Antibody variants against a Doc-like protein

The target was a Doc-like protein: MITLEYICKINKKMIERYGGAGIGIRNKNLAISIIDGINQEVFGRVMYPTVEEKISHIVVGIIQGHIFIDANKRTGLATLLILCDKYNIDVNYDKENLAIEIALNKINESDLSNMLKKWNKK

The starting antibody Fv, numbered sequentially along each chain, was: VH: QVQLVQSGAEVKKPGASVKVSCKASGYSFKTHFLNWVRQAPGQGLEWMGWILPNLGIANYAQKVQGRVTMTADTSTSTAYMDLRSLRSDDTAVYYCARDQLVDGRFLMDVWGQGTTVTVSS VL: DIVMTQTPLSLSVTPGQPASISCKSSQSLLNIFGNNNLYWYLQKPGQPPQLLIYKASERFSGVPDRFSGSGSGTDFTLKISRVEAEDVGIYYCMQDLQYPDTFGQGTKVEIK

Co-folded model of the target and the binder:
């Protein structure tokens, strides 16, 4: 799906464009846990069985987990749009407000997953 | 087929502006980073900047900062690079190149054919 | 800026013989994941550049296995095990560890 290294390159681009306190990961163990966790099973059950659930876990994890020193919202939004393009999901929402509402937990991981499922053209 | 097709050659005088277009087809233009890279005659490659069309955001190399604007029209899948206050050392072939997600990485995997810009008195 | 230095700048090779190109960076290209942010491009005469190698050693899709990349940190090598006529052109290394992305000055490969 996507590597943490790729998301770090997105973060680098966001900081270069908009400035910020610093480039890169603030919490490496959390960042690895979020990305690796998309294939996690608990009691024999796949925790994130759909593409939409995997995308939502990654994006909400970036934004709410504050895994980067700075530009977590912008990095999360860019990651969302890139992944949605890869999986033929047409985001039908005000993009800046989406990232802000995720950061404020007005849209949680389950909410975002359900929204992405409605926008999936498959 | 993934393609980037650029506008034709331009001849300009110092102090003028040039706008190079790059029309994309065969992929989702709006969600891929697109780079601009130039090559002066007999010289190497020089990265100029990138644009992410969906967010309308761009970043520029320091050498051209303040003289360049990169834009995109997602309705026509066309990127533009506008270079102002041209100097003789802006004479180059200008390329657009998309970043592709391959194996979870950014790769400039597809390049336009190039646009020759000549700046002479 | 990270400076990328290629040697040699020009290389003349008998067909079927190996070729080797060196690229040295002014600082390590190794990231926190243990991957080198080093790429190799080939620009054939009259064509735009094409990607050959990423991560210092990974061949891009469709690249023949006679091309191999090696090295880590600051010292990198592109090898062509048997040079063919279609391999003529200018080879560039490139880094994207730090902004701005920078290229080496190029190595022109010709057939004798």
């Amino acid at each position: 799906m996507i590597t943490l290294e790729y998301i770090c390159k997105i973060n680098k681009k966001m900081i270069e464009r908009y400035g910020g306190a610093g480039i890169g990961i603030r919490n490496k163990n959390l960042a690895i846990s979020i990305i690796d966790g998309i294939n996690q099973e608990v009691f024999g059950r796949v925790m994130y069985p759909t593409v939409e659930e995997k995308i939502s876990h990654i994006v909400v994890g970036i934004i709410q987990g504050h895994i980067f020193i700075d530009a977590n919202k912008r990095t999360g939004l860019a990651t969302l749009l890139i992944l949605c393009d890869k999986y033929n999901i047409d985001v039908n929402y005000d993009k800046e407000n989406l990232a802000i509402e995720i950061a404020l937990n007005k849209i949680n991981e389950s909410d975002l997953s359900n929204m992405l499922k409605k926008w999936n053209k498959k | 087929q993934v393609q980037l097709v650029q506008s034709g050659a331009e001849v300009k005088k110092p102090g003028a502006s040039v706008k190079v277009s790059c029309k994309a087809s065969g992929y989702s233009f709006k969600t891929h980073f697109l780079n601009w890279v130039r090559q002066a005659p007999g010289q190497g490659l020089e990265w100029m900047g990138w644009i992410l069309p969906n967010l309308g955001i761009a970043n520029y190399a320091q050498k051209v900062q303040g003289r360049v604007t990169m834009t995109a029209d997602t309705s026509t899948s066309t990127a533009y690079m506008d270079l102002r206050s041209l100097r003789s050392d802006d004479t180059a072939v200008y390329y657009c190149a998309r970043d592709q997600l391959v194996d979870g990485r950014f790769l400039m995997d597809v390049w336009g054919q190039g646009t020759t810009v000549t700046v002479s008195s | 800026d990270i400076v990328m230095t290629q040697t040699p700048l020009s290389l003349s090779v008998t067909p079927g013989q190996p070729a080797s190109i060196s690229c040295k960076s002014s600082q390590s290209l190794l990231n926190i994941f243990g991957n080198n942010n080093l790429y190799w491009y080939l620009q054939k005469p009259g064509q735009p550049p094409q990607l050959l190698i990423y991560k210092a050693s990974e061949r891009f899709s469709g690249v023949p296995d006679r091309f191999s990349g090696s090295g880590s940190g600051t010292d990198f090598t592109l090898k062509i095990s048997r040079v063919e006529a279609e391999d003529v052109g200018i080879y560039y290394c490139m880094q994207d560890l730090q902004y701005p992305d920078t290229f080496g000055q190029g190595t022109k490969v010709e057939i004798k």

All structures and binding effects described here were computed, and none was measured.

The first mutant carried heavy N54G. The starting design could not be placed reliably on the target, so the asparagine's contacts were unknown. This mutant was predicted to be by far the stronger binder and became the current lead. G54, in CDR-H2, only grazed target L81 and K95, so glycine probably helped by freeing space or letting the loop bend.

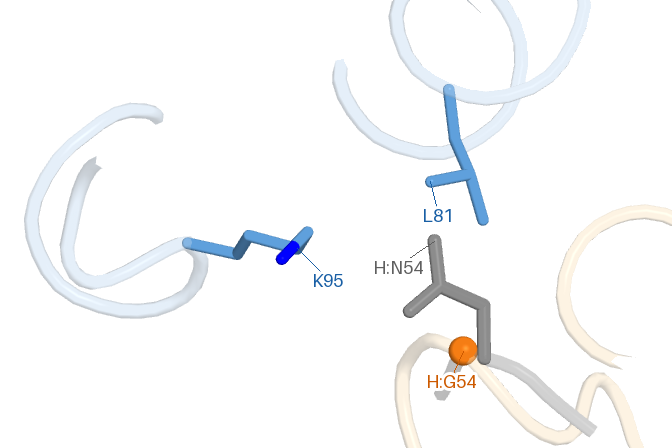
Heavy N54G, with the old side chain in gray, the new residue in orange and target L81 and K95 in blue. These views use one predicted model apiece and draw its polar contacts as dashes; the text goes by what most predictions agree on, which may be fewer bonds.

Heavy L55H changed the neighboring leucine, which rested against target L77, A78, L81 and K95. In the model, this mutant stuck far worse than the current lead. It had no dependable pose, but polar histidine plausibly suited that largely hydrophobic helical patch poorly.

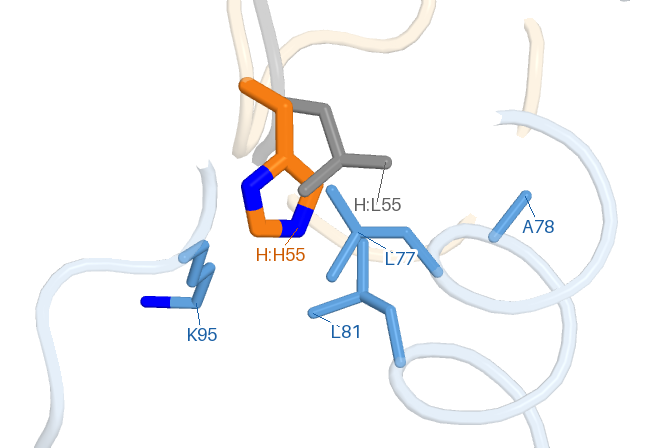
Heavy L55H laid onto the earlier design's pose, beside target L77, A78, L81 and K95.

Heavy L101F/G104D altered CDR-H3, where L101 lay against target Y6 and G104 just brushed it. Binding was expected to improve, and the pair was carried forward. F101 stayed on Y6, while D104 touched and hydrogen-bonded to target T3, despite the like charge of target E5 nearby. That bond may have helped, though neither mutation was tested alone.

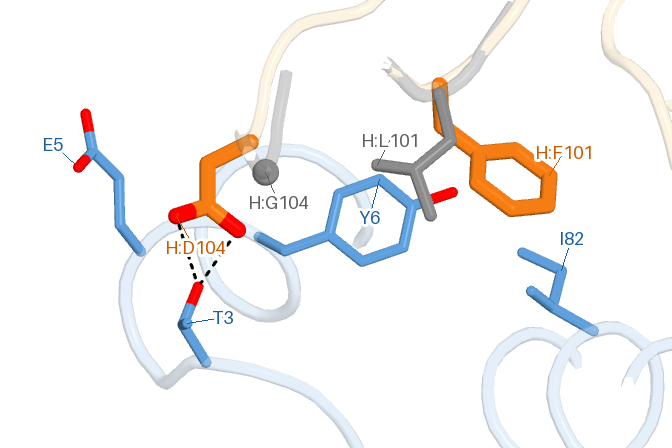
Heavy L101F/G104D with target T3, E5, Y6 and I82.

Heavy T31R replaced a CDR-H1 threonine that contacted target L81 and D85 and hydrogen-bonded to the latter. The mutant was computed to be a much weaker binder than the current lead, and no reliable pose emerged. Arginine could in principle pair with D85, but it was probably too long for this site.

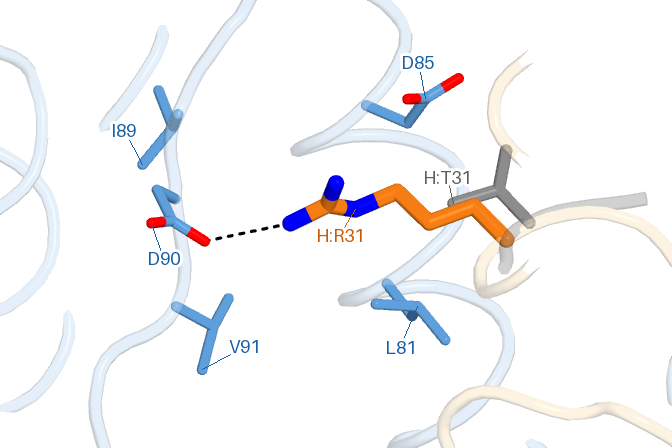
Heavy T31R with target L81, D85, I89, D90 and V91.

Heavy L55R put arginine in place of the leucine lying on target L77, A78, L81 and K95. The antibody was predicted to hold on far less well than the current lead. Its placement was uncertain, but a positive charge would likely be unwelcome among nonpolar side chains and beside a lysine.

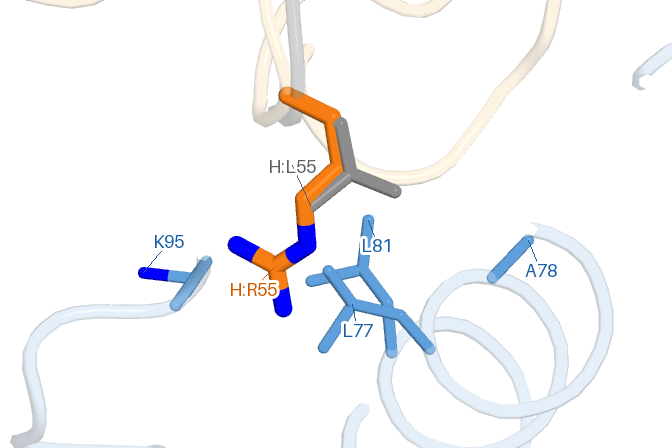
Heavy L55R overlaid on the earlier design's pose, with target L77, A78, L81 and K95.

Heavy N59H changed a CDR-H2 asparagine that hydrogen-bonded to the backbone of target I15. The model expected diminished binding. Histidine kept that bond, and light Y99 gained contacts with target K12 and K13, so the contacts did not explain the decline.

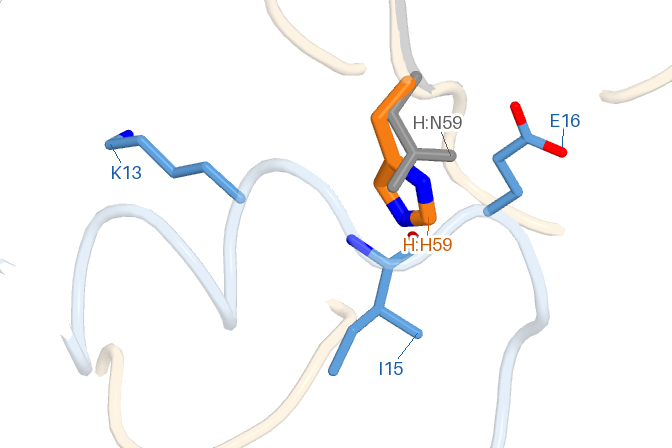
Heavy N59H with target K13, I15 and E16.

Heavy S28N replaced a CDR-H1 serine that hydrogen-bonded to target D85. Predicted binding was about the same, and the current lead stayed. Asparagine preserved the bond and also leaned on D85, suggesting that either small polar side chain could do the job.

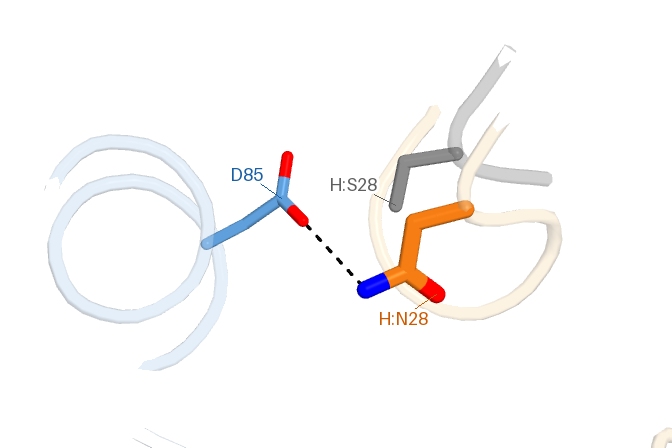
Heavy S28N beside target D85.

Heavy F101Q/light N37D changed the phenylalanine on target Y6 and a CDR-L1 asparagine hydrogen-bonded to target K9. This mutant was modelled to stick better than the current lead and took its place. Light D37 formed a salt bridge with K9, although it sat near target E5. Heavy Q101 lay against target I82, and heavy D103 gained hydrogen bonds to target T3 and a salt bridge with target K86, while heavy D104 left T3. The new charge pairs plausibly helped, but the mutations' shares could not be separated.

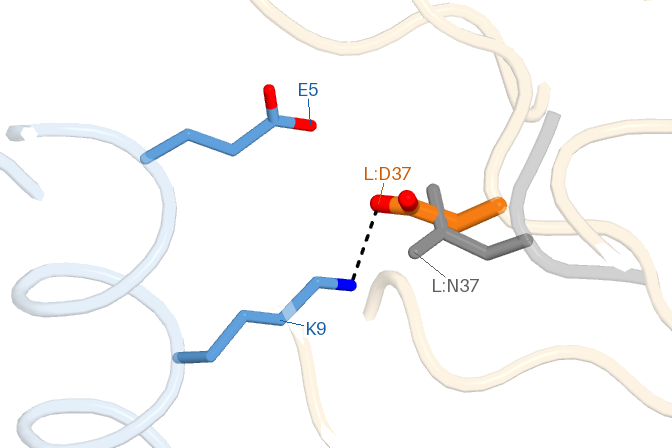
Light N37D with target E5 and K9.

Light F33L removed a CDR-L1 ring that covered target L4, E5 and C8. Binding was expected to fall sharply. Leucine still reached L4 and E5 but missed C8, and the CDR-H3 contacts rearranged. Hydrophobicity alone was apparently not enough, and this stretch of helix seemed to need the breadth of a ring.

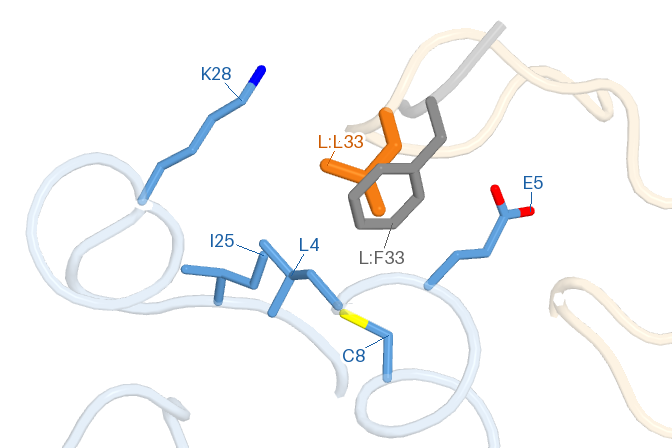
Light F33L with target L4, E5, C8, I25 and K28.

Heavy L55N/light N35S replaced the leucine on target L77, A78, L81 and K95, along with an asparagine hydrogen-bonded to target E5. The prediction made it a far weaker binder than the current lead. Heavy N55 retained only L81, and light S35 hardly reached E5. Lost nonpolar contact, the lost hydrogen bond or both could have been responsible.

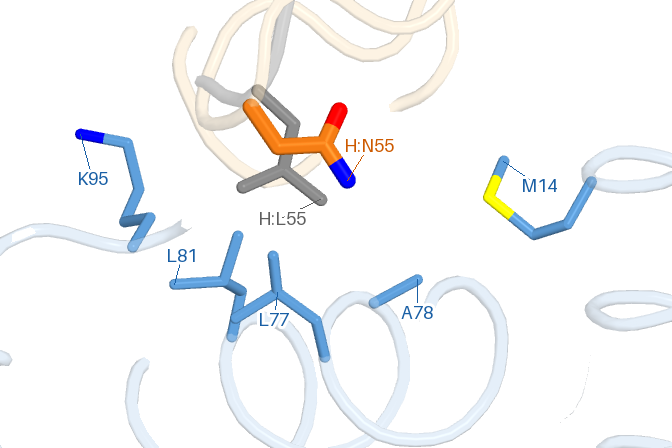
Heavy L55N with target M14, L77, A78, L81 and K95.

Heavy L55V/light F33Y shortened the same leucine and added a hydroxyl to the ring on target L4, E5 and C8. The antibody was computed to grip much worse than the current lead. Tyrosine kept the ring's contacts, whereas valine held target L77 and L81 but lost A78 and K95. Valine's shorter reach was a plausible cause, though a cost from the hydroxyl could not be excluded.

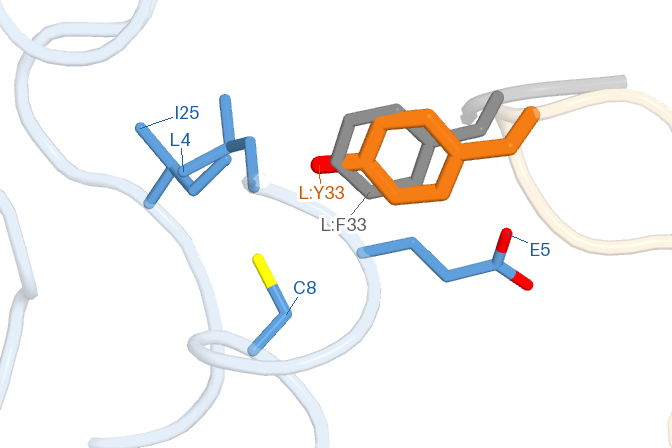
Light F33Y with target L4, E5, C8 and I25.

Heavy L52I/D104P changed a leucine resting on target A78 and L81 and the aspartate beside target E5. The model expected greatly reduced binding. The pose shifted, leaving I52 skimming target K13 and M14 and P104 against target Y6 and K9. Isoleucine's branching near the backbone or proline's rigidity may have distorted the fit, outweighing any relief of charge repulsion.

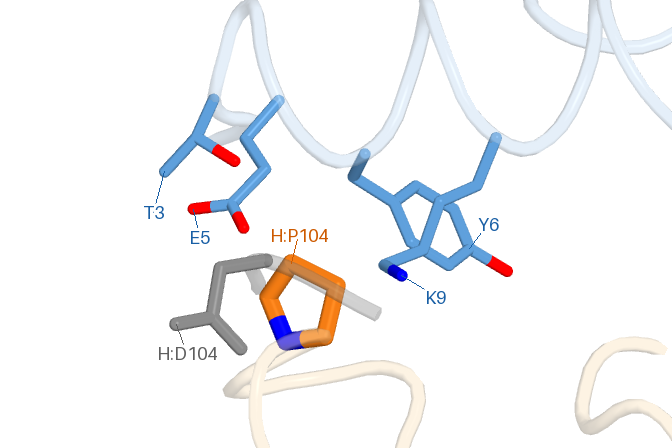
Heavy D104P with target T3, E5, Y6 and K9.

Heavy W50E/light N35Y replaced a tryptophan that lay along target K12 and K13 and hydrogen-bonded to the K13 backbone, plus the asparagine bonded to target E5. This was predicted to be a much weaker binder than the current lead. Heavy E50 made a salt bridge with K13, and light Y35 touched E5 without a hydrogen bond. The new charge pair apparently could not repay the lost packing and bonds.

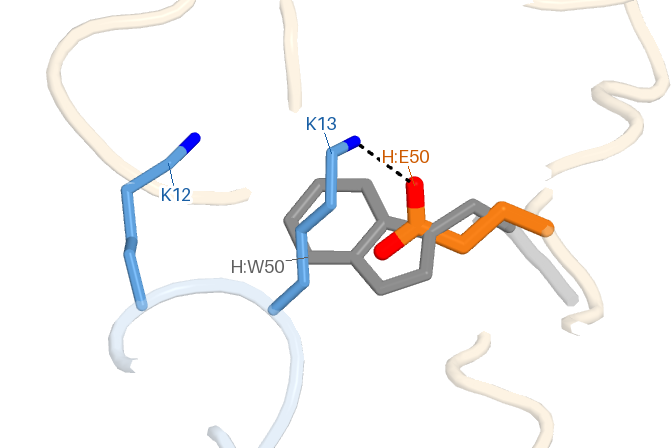
Heavy W50E with target K12 and K13.

Heavy D104N/R105H changed the aspartate near target E5 and an arginine that salt-bridged to E5 while lying against target K9. In the model, it stuck about as well as the current lead and was not kept. N104 hydrogen-bonded to target T3 and touched target Y6, while H105 stayed on K9. Losing the salt bridge may have been offset by removing repulsion from E5 and K9.

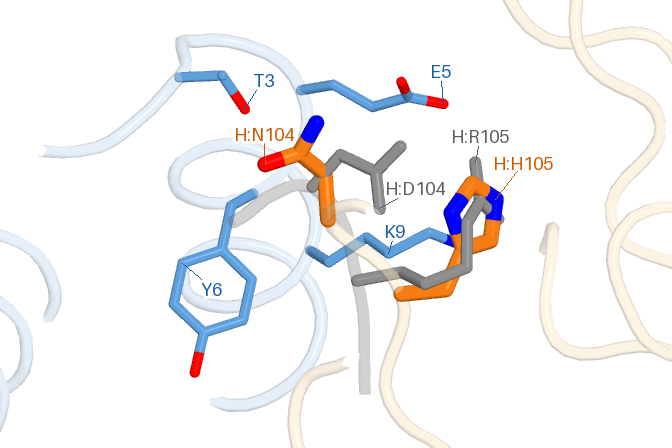
Heavy D104N/R105H with target T3, E5, Y6 and K9.

Heavy F106V/light F33M replaced the CDR-H3 ring set among target Y6, K9, I10 and K13 and the CDR-L1 ring on target L4, E5 and C8. Expected binding dropped steeply. Valine made no lasting contact with the target, and methionine missed C8, as leucine had. Both losses of packing probably contributed.

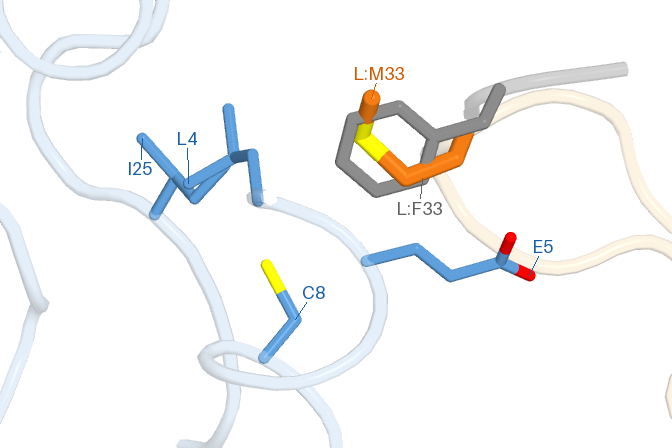
Light F33M with target L4, E5, C8 and I25.

Heavy D99W/Q101I changed an aspartate salt-bridged to target K13 and the glutamine on target I82. The mutant was computed to be far weaker than the current lead. W99 merely leaned on K13, I101 lay against target Y6, and heavy D103 lost its links to target T3 and K86. Since leucine and phenylalanine had been accommodated at heavy 101, the lost charge at heavy 99 seemed the likelier cause.

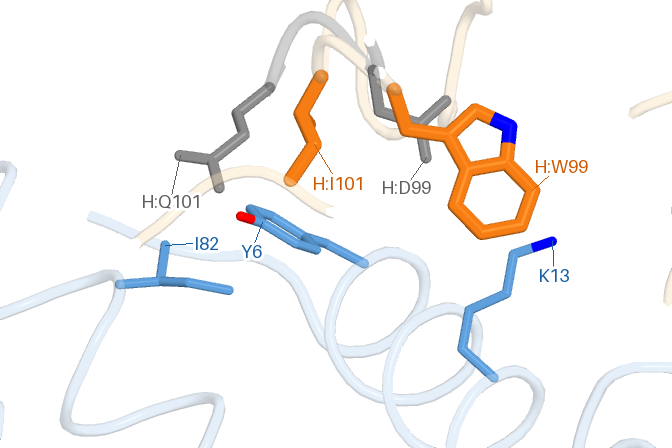
Heavy D99W/Q101I with target Y6, K13 and I82.

Heavy F106Y/light F33M added a hydroxyl to the ring on target Y6, K9, I10 and K13, and swapped the ring on target L4, E5 and C8 for methionine. It was predicted to stick far worse than the current lead. Tyrosine lost I10, methionine kept only E5, and heavy L52 came away from target A78 and L81. The hydroxyl may have fitted poorly near nonpolar I10, but the light-chain mutation could also account for the drop.

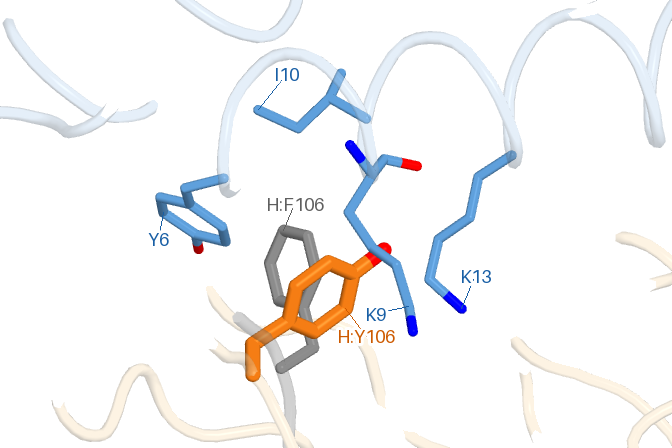
Heavy F106Y with target Y6, K9, I10 and K13.

The best design of the series carried heavy N54G/L101Q/G104D and light N37D. It had a confidently modelled interface and was predicted to bind far better than the start: VH: QVQLVQSGAEVKKPGASVKVSCKASGYSFKTHFLNWVRQAPGQGLEWMGWILPGLGIANYAQKVQGRVTMTADTSTSTAYMDLRSLRSDDTAVYYCARDQQVDDRFLMDVWGQGTTVTVSS VL: DIVMTQTPLSLSVTPGQPASISCKSSQSLLNIFGNNDLYWYLQKPGQPPQLLIYKASERFSGVPDRFSGSGSGTDFTLKISRVEAEDVGIYYCMQDLQYPDTFGQGTKVEIK

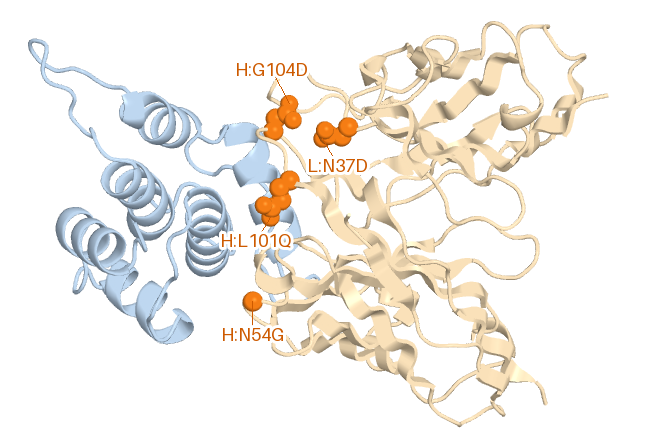
The final complex, with the target in pale blue, the binder in pale orange, and heavy N54G/L101Q/G104D and light N37D as orange spheres.

Against this target, the predictions favored closely fitted hydrophobic side chains: leucine at heavy 55 and 52 for the patch around target A78 and L81, phenylalanine at light 33 reaching target C8, and heavy F106 and W50 along the helix bearing target K9 and K13. The evidence was firmest for heavy 55 and light 33, since the others changed only in pairs. Small residues were preferred nearby, with glycine at heavy 54 and threonine at heavy 31, while heavy 28 accepted serine or asparagine.

Around that core, the predictions favored aspartates facing the target's lysines, notably light D37 at K9 and heavy D99 at K13, and asparagines at light 35 and heavy 59 for hydrogen bonds. Heavy 101, 104 and 105 allowed some variation. The changes to avoid were polar or charged residues at heavy 55, arginine at heavy 31, histidine at heavy 59, and combinations that removed aromatic packing, gave up the aspartate at heavy 99, or paired isoleucine at heavy 52 with proline at heavy 104.